The target is a bacterial YkgJ family cysteine cluster protein.

Target sequence: MTPMPLSKKYEILVASADLAFREMRSQYPSCVTCAPHCSDCCHAVFGLFLIEAAHMRFHFEELTEKEKRRTVSRAAEAEKEMERIIEETRRGKELQGSFLPEKARVRCPLLNEADECVLYSYRPLTCRVYGIPTAIKGNARVCWKTKFNKDKTYPVFNLDEANRKLYQLSMEFLKQAGGSDPSKAGFLVSVSKVITASMDDLIKQVFL

Starting minibinder sequence: MKLKLKESTKKDILQSYLNWAFIQENWEEFKAYLMKKNGVSEEEAGEELFEIMLESPEDTPEEILKRLR

Backbone model:
Amino acid sequence: MTPMPLSKKYEILVASADLAFREMRSQYPSCVTCAPHCSDCCHAVFGLFLIEAAHMRFHFEELTEKEKRRTVSRAAEAEKEMERIIEETRRGKELQGSFLPEKARVRCPLLNEADECVLYSYRPLTCRVYGIPTAIKGNARVCWKTKFNKDKTYPVFNLDEANRKLYQLSMEFLKQAGGSDPSKAGFLVSVSKVITASMDDLIKQVFL
Amino acid sequence: MKLKLKESTKKDILQSYLNWAFIQENWEEFKAYLMKKNGVSEEEAGEELFEIMLESPEDTPEEILKRLR
């Protein structure tokens, strides 16, 4: 269970991401192309920090039993696809000495058959800023579907800084949950893992 | 500060995730290595590994290993 102060700190952080998105859409309406049923970013493979996983898991439990069962079924499909990608990566390393996955898309378990996220209001931070310029490792990155001009510079959301804040919040959460190695707060978990494990099991299996 | 734009590709994002997973899979070994190499505490070694994870989204596992050495 996430204490009230940590949950509030996390909500403030994700609200800052939402604000950055709204400001960019307001200032550059023709460049930000996110629209209902656009689901391209829901096929990117990224993980969640512990604080994000805890928040998502809490609200997943509030879904109807039908929606939960459908989401669990989609998580199984996502895990099968990840297994194929991992095997392709291993085989490619043996043949070429480098990682070269042919397919790099996995459909998020939260994306339903209507291309809508069933936990949209509780999305992790990356999902909230995927459609605007973000700073990662000193580079401004943007979704390929946007119409930002490569010859111009734009305000960016500092995703590296946001990830450090997520790390710090996750470390505080892990310490409160009795974690033996707080530095594991930087570990990422898949959406599939969040969907299929209790928070207690997740903490024991990944963070202890 | 304003930066020049690059498109995010699904392959780059996947590479970053797999690099994270690689470090996580070898966490205890890498932590012990850094503690010995740099003379730092277990906590400090973990923080160094997190910064490597954050700063190396496009590295290969081989490049990550070279950074540790």

All structures and binding outcomes here are computed predictions, not measurements.

The first trial makes the substitution E55→Q in the binder's second helix, where E55 forms a backbone hydrogen bond with target K137. Predicted affinity is neither raised nor lowered. Glutamine keeps the bond and also rests against K137, so the negative charge seems dispensable. The starting design remains the parent sequence.

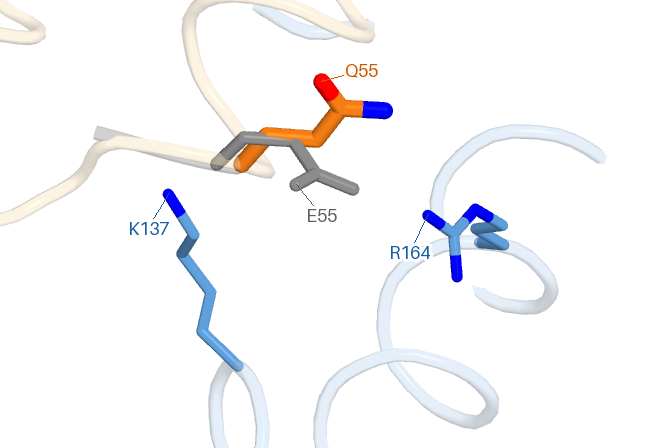
E55→Q near target K137 and R164, with the old side chain gray, the new one orange and target residues blue. Each close-up shows one of several predicted models, with close polar atoms joined by dashes; a bond that most other predictions lack is treated as absent in the text.

L3→E changes a leucine in the binder's opening loop that lies against target G138, N139 and A140. The substitution makes the modelled binder less sticky. Glutamate only grazes those residues, suggesting that a charged group suits this surface less well than a nonpolar one.

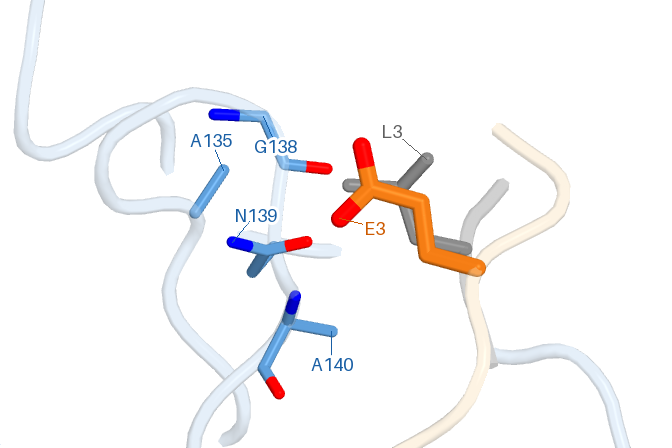
L3→E beside target A135, G138, N139 and A140.

L18→H replaces a first-helix leucine that just brushes target T89. The predicted complex weakens greatly. Histidine meets target F99 and L100, and the binder shifts, losing the backbone bond between its K6 and target A140. Accommodating the polar ring may disturb the wider fit.

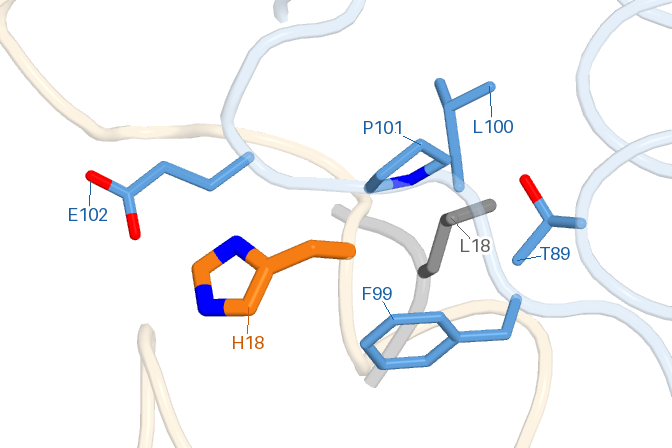
L18→H with target T89, F99 and L100.

W27→F alters a first-helix tryptophan that hydrogen bonds to target D181 and lies against S183, K184 and F187. This binder likely ranks above the parent sequence, and the substitution is carried forward. Phenylalanine gives up the bond but keeps the packing, while binder E43 gains contact with target M171 and a salt bridge to K175. The smaller ring may let the second helix settle closer.

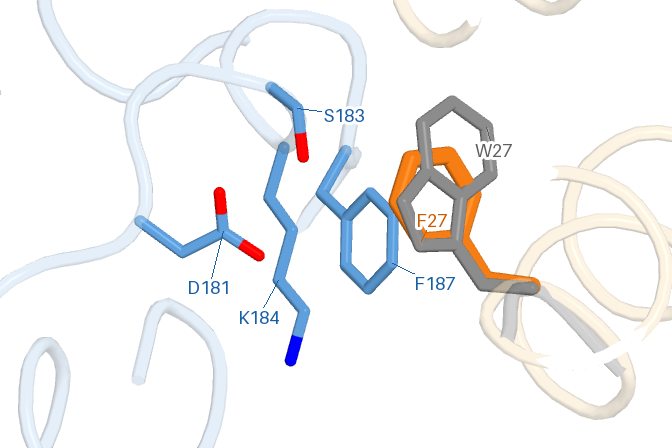
W27→F among target D181, S183, K184 and F187.

Consider F50→M in the second helix, where phenylalanine touches target F49, R164 and Y167. Computed affinity is about unchanged, and the parent sequence stays. Methionine contacts target Y167, G186 and F187, so a flexible hydrophobic chain can apparently stand in for the ring.

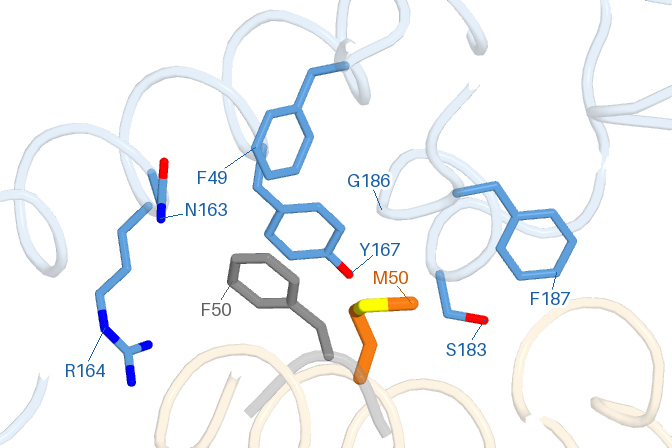
F50→M with target F49, R164, Y167, G186 and F187.

F50→N puts a short amide in place of the same ring, beside target F49, R164 and Y167. The binder is predicted to be far less sticky. Asparagine hydrogen bonds to target Y167 and the S183 backbone, while binder E43 loses its hold on target M171 and K175. The new bonds probably cannot repay the loss of hydrophobic burial.

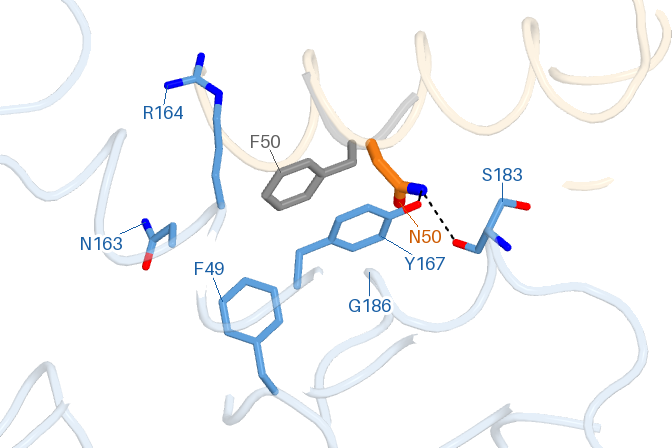
F50→N with target F49, R164, Y167 and S183.

E58→H changes a binder loop glutamate that forms a salt bridge with target R141. The modelled complex holds about as before, and E58 is retained. Histidine finds no lasting contact, which suggests that the bridge contributes little.

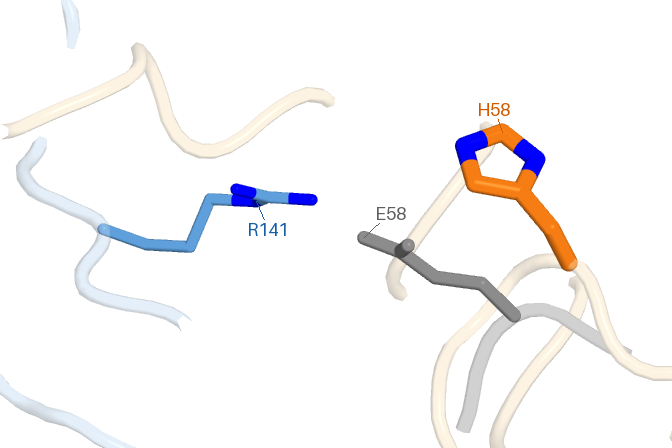
E58→H near target R141.

E7→R reverses a charge on the binder's strand, where glutamate touches target W144 and pairs with K150. Expected binding ranks alongside that of the parent sequence, which is kept. Arginine still touches W144 and hydrogen bonds to target T146 and the backbones of C143, T146 and F148. These bonds may simply offset the lost salt bridge.

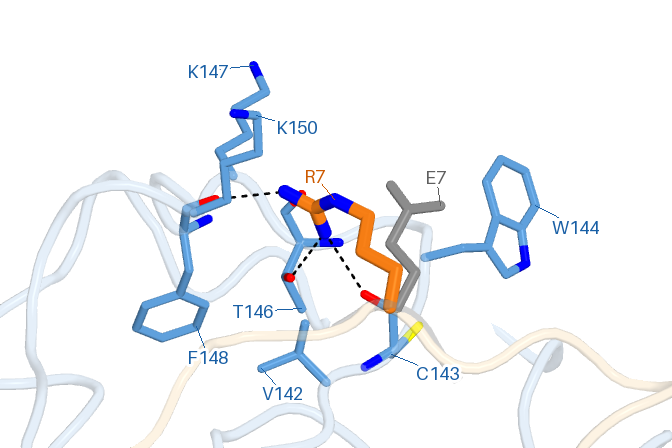
E7→R with target C143, W144, T146, F148 and K150.

Consider G46→E, which adds a side chain where the second helix skims target Y167 and S183. Predicted affinity is lowered. Glutamate presses against S183 and the binder moves, parting its L14 from target V45. There may be too little room here for a long, charged residue.

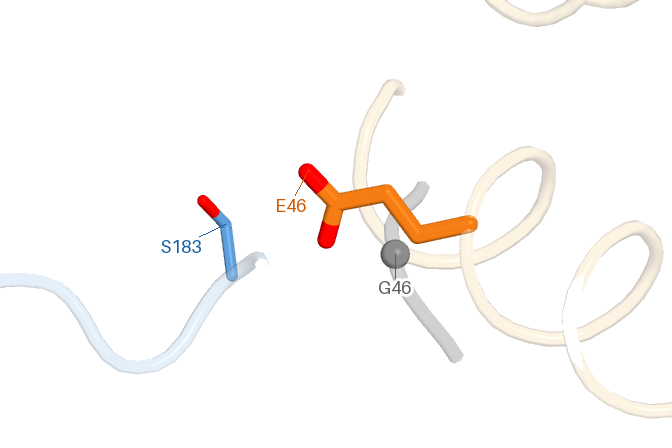
G46→E beside target S183.

L3→V shortens the loop leucine that, in the current parent sequence, touches target A135, G138, N139 and A140. The modelled binder is no more or less sticky, so L3 stays. Valine keeps only the N139 contact. Taken with L3→E, this suggests that nonpolar character matters more here than reach.

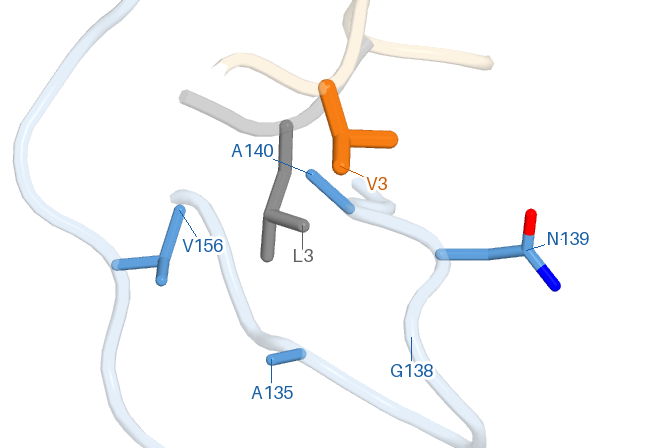
L3→V beside target A135, G138, N139 and A140.

F50→Q places a longer amide at the second-helix site facing target F49, R164 and Y167. The computed complex weakens sharply. Glutamine contacts target Y167, S183 and G186 and bonds to the G186 backbone, while the distant binder K6 loses its backbone pairing with target V142. As with asparagine, polarity is the likely problem, since the similarly sized methionine is tolerated.

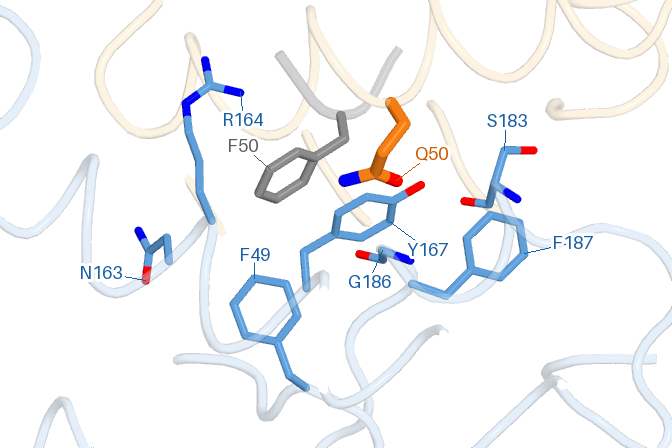
F50→Q with target F49, R164, Y167, S183 and G186.

R67→Y replaces a third-helix arginine lying near another positive charge, target K137. The variant likely binds on a par with the parent sequence and is not carried forward. Tyrosine makes no persistent target contact, and any repulsion it relieves appears minor.

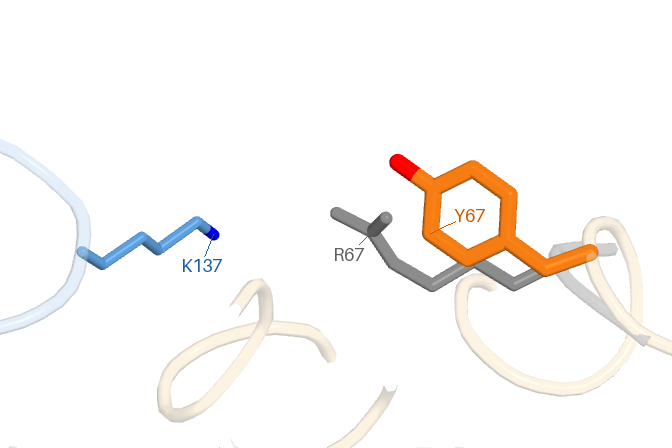
R67→Y near target K137.

Consider Q24→A in the first helix, where glutamine rests on target F187 and hydrogen bonds to the L188 backbone. Predicted affinity falls. Alanine still touches F187 but cannot make the side-chain hydrogen bond, whose loss is the probable cause.

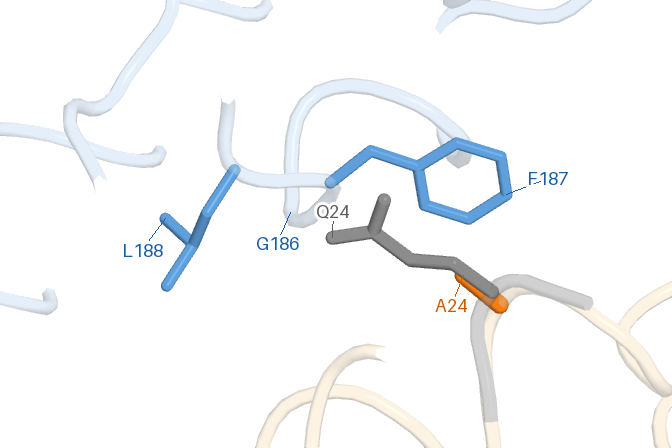
Q24→A beside target G186, F187 and L188.

L14→V trims a first-helix leucine nestled among target V45, I85, L100, P101 and A104. This renders the binder less sticky in the prediction. Valine reaches only V45 and A104, and contacts along the binder's strand also rearrange. It probably underfills the hydrophobic patch, and its branching near the backbone is less suited to a helix.

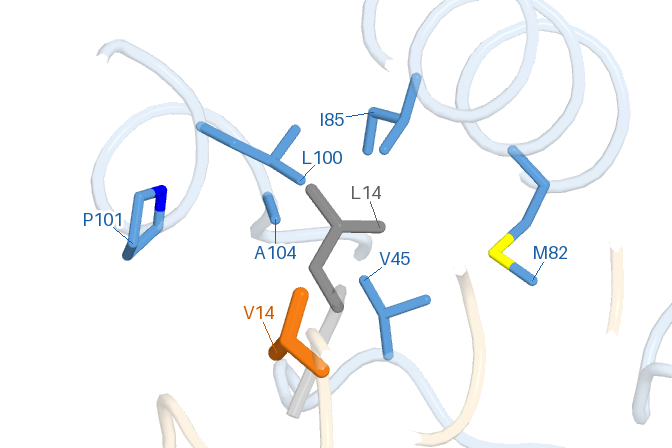
L14→V among target V45, I85, L100, P101 and A104.

P57→V changes a binder loop proline that leans on target K137. The modelled complex strengthens, and this variant becomes the parent sequence. Valine touches target I136 as well as K137, and binder F50 gains contact with target N163. Added nonpolar contact, perhaps helped by a freer backbone, is a plausible reason.

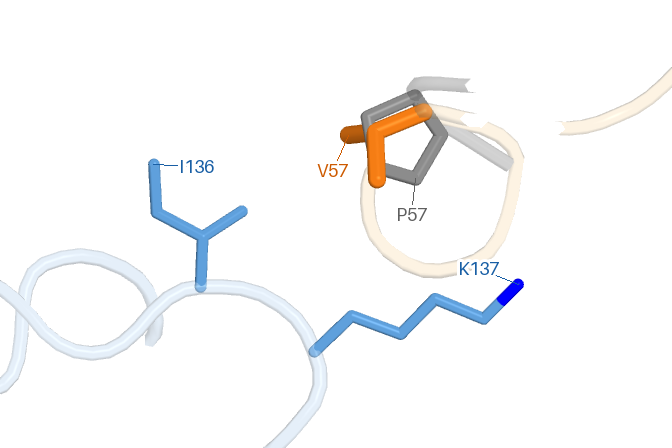
P57→V beside target I136 and K137.

K10→P replaces a lysine early in the first helix that touches target D40, H43 and A44, forms a salt bridge and hydrogen bond with D40, and sits near the positive R105. Predicted binding ranks level with the parent sequence, so K10 stays. Proline keeps only the packing against D40 and A44. Helices often tolerate proline near their start, and reduced repulsion from R105 may balance the lost bonds.

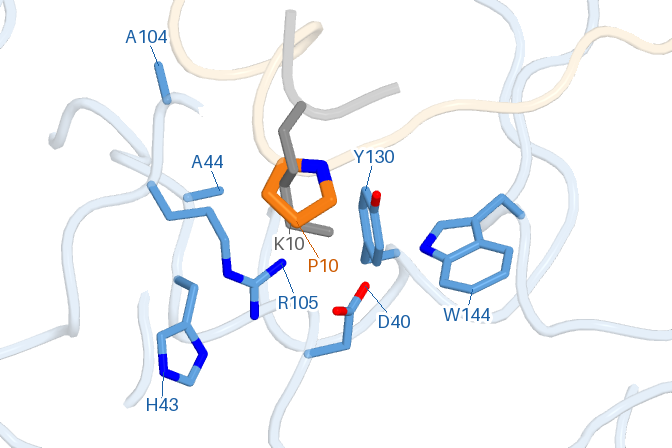
K10→P with target D40, H43, A44 and R105.

Consider Q24→L, at the glutamine that touches target F187 and bonds to the L188 backbone. Expected affinity is lowered. Leucine contacts target F187 and L208, but the bond is gone, as is the one from binder W20 to the target G186 backbone. Together with Q24→A, this points to a need for hydrogen bonding that bulk does not meet.

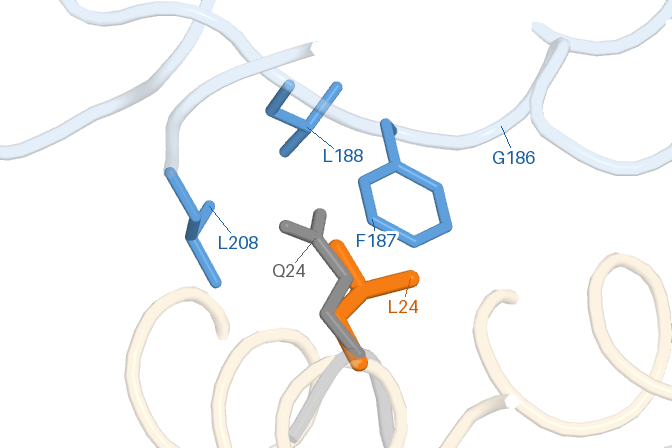
Q24→L with target G186, F187, L188 and L208.

L54→Y enlarges a second-helix leucine seated against target N163 and R164. The predicted complex becomes much weaker. Tyrosine makes only glancing contact with target I136, K137 and N163, and binder W20 parts from target F49. The ring is probably too bulky for the space leucine occupies.

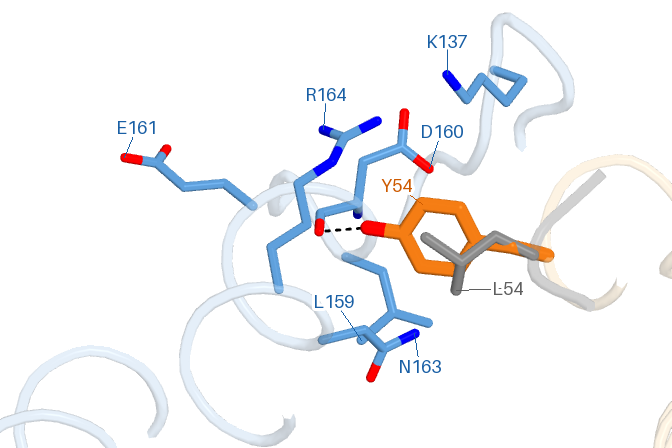
L54→Y near target K137, N163 and R164.

The best design overall carries W27→F and P57→V. It is predicted to bind better than the starting design, and its interface is modelled with confidence.

Final sequence: MKLKLKESTKKDILQSYLNWAFIQENFEEFKAYLMKKNGVSEEEAGEELFEIMLESVEDTPEEILKRLR

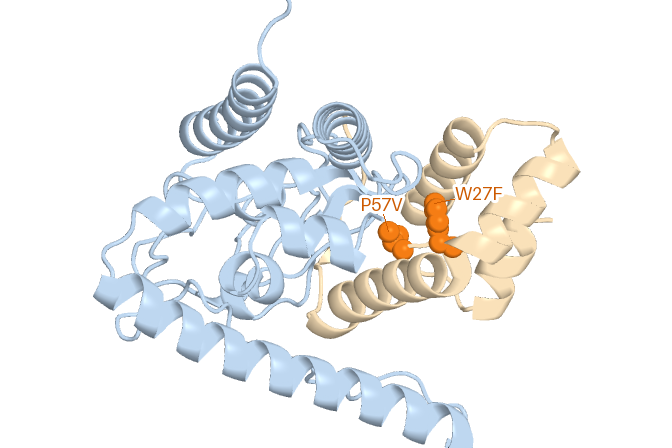
The final complex, with the target pale blue, the binder pale orange, and binder F27 and V57 as orange spheres.

Against this target, the predictions favor well-fitted hydrophobic side chains: leucine at binder position 14 for the patch around target V45 and I85, phenylalanine or methionine at 50 beside target Y167, and leucine at 54 against target N163 and R164. They prefer phenylalanine to tryptophan at binder position 27 and valine to proline at 57, and accept leucine or valine at 3. The polar side chain most clearly worth keeping is binder Q24, which bonds to the target L188 backbone. Binder Y17 and W20, and the strand pairing with target A140 and V142, also support the modelled interface, though no trial tests them directly.

The predictions disfavor amides at binder position 50, histidine at 18 and tyrosine at 54 most strongly, followed by glutamate at 3 or 46, valine at 14, and alanine or leucine at 24. The charged binder residues at 7, 10, 55, 58 and 67 each tolerate the one replacement tried, so the predictions favor securing nonpolar fit and the Q24 bond before tuning those charges.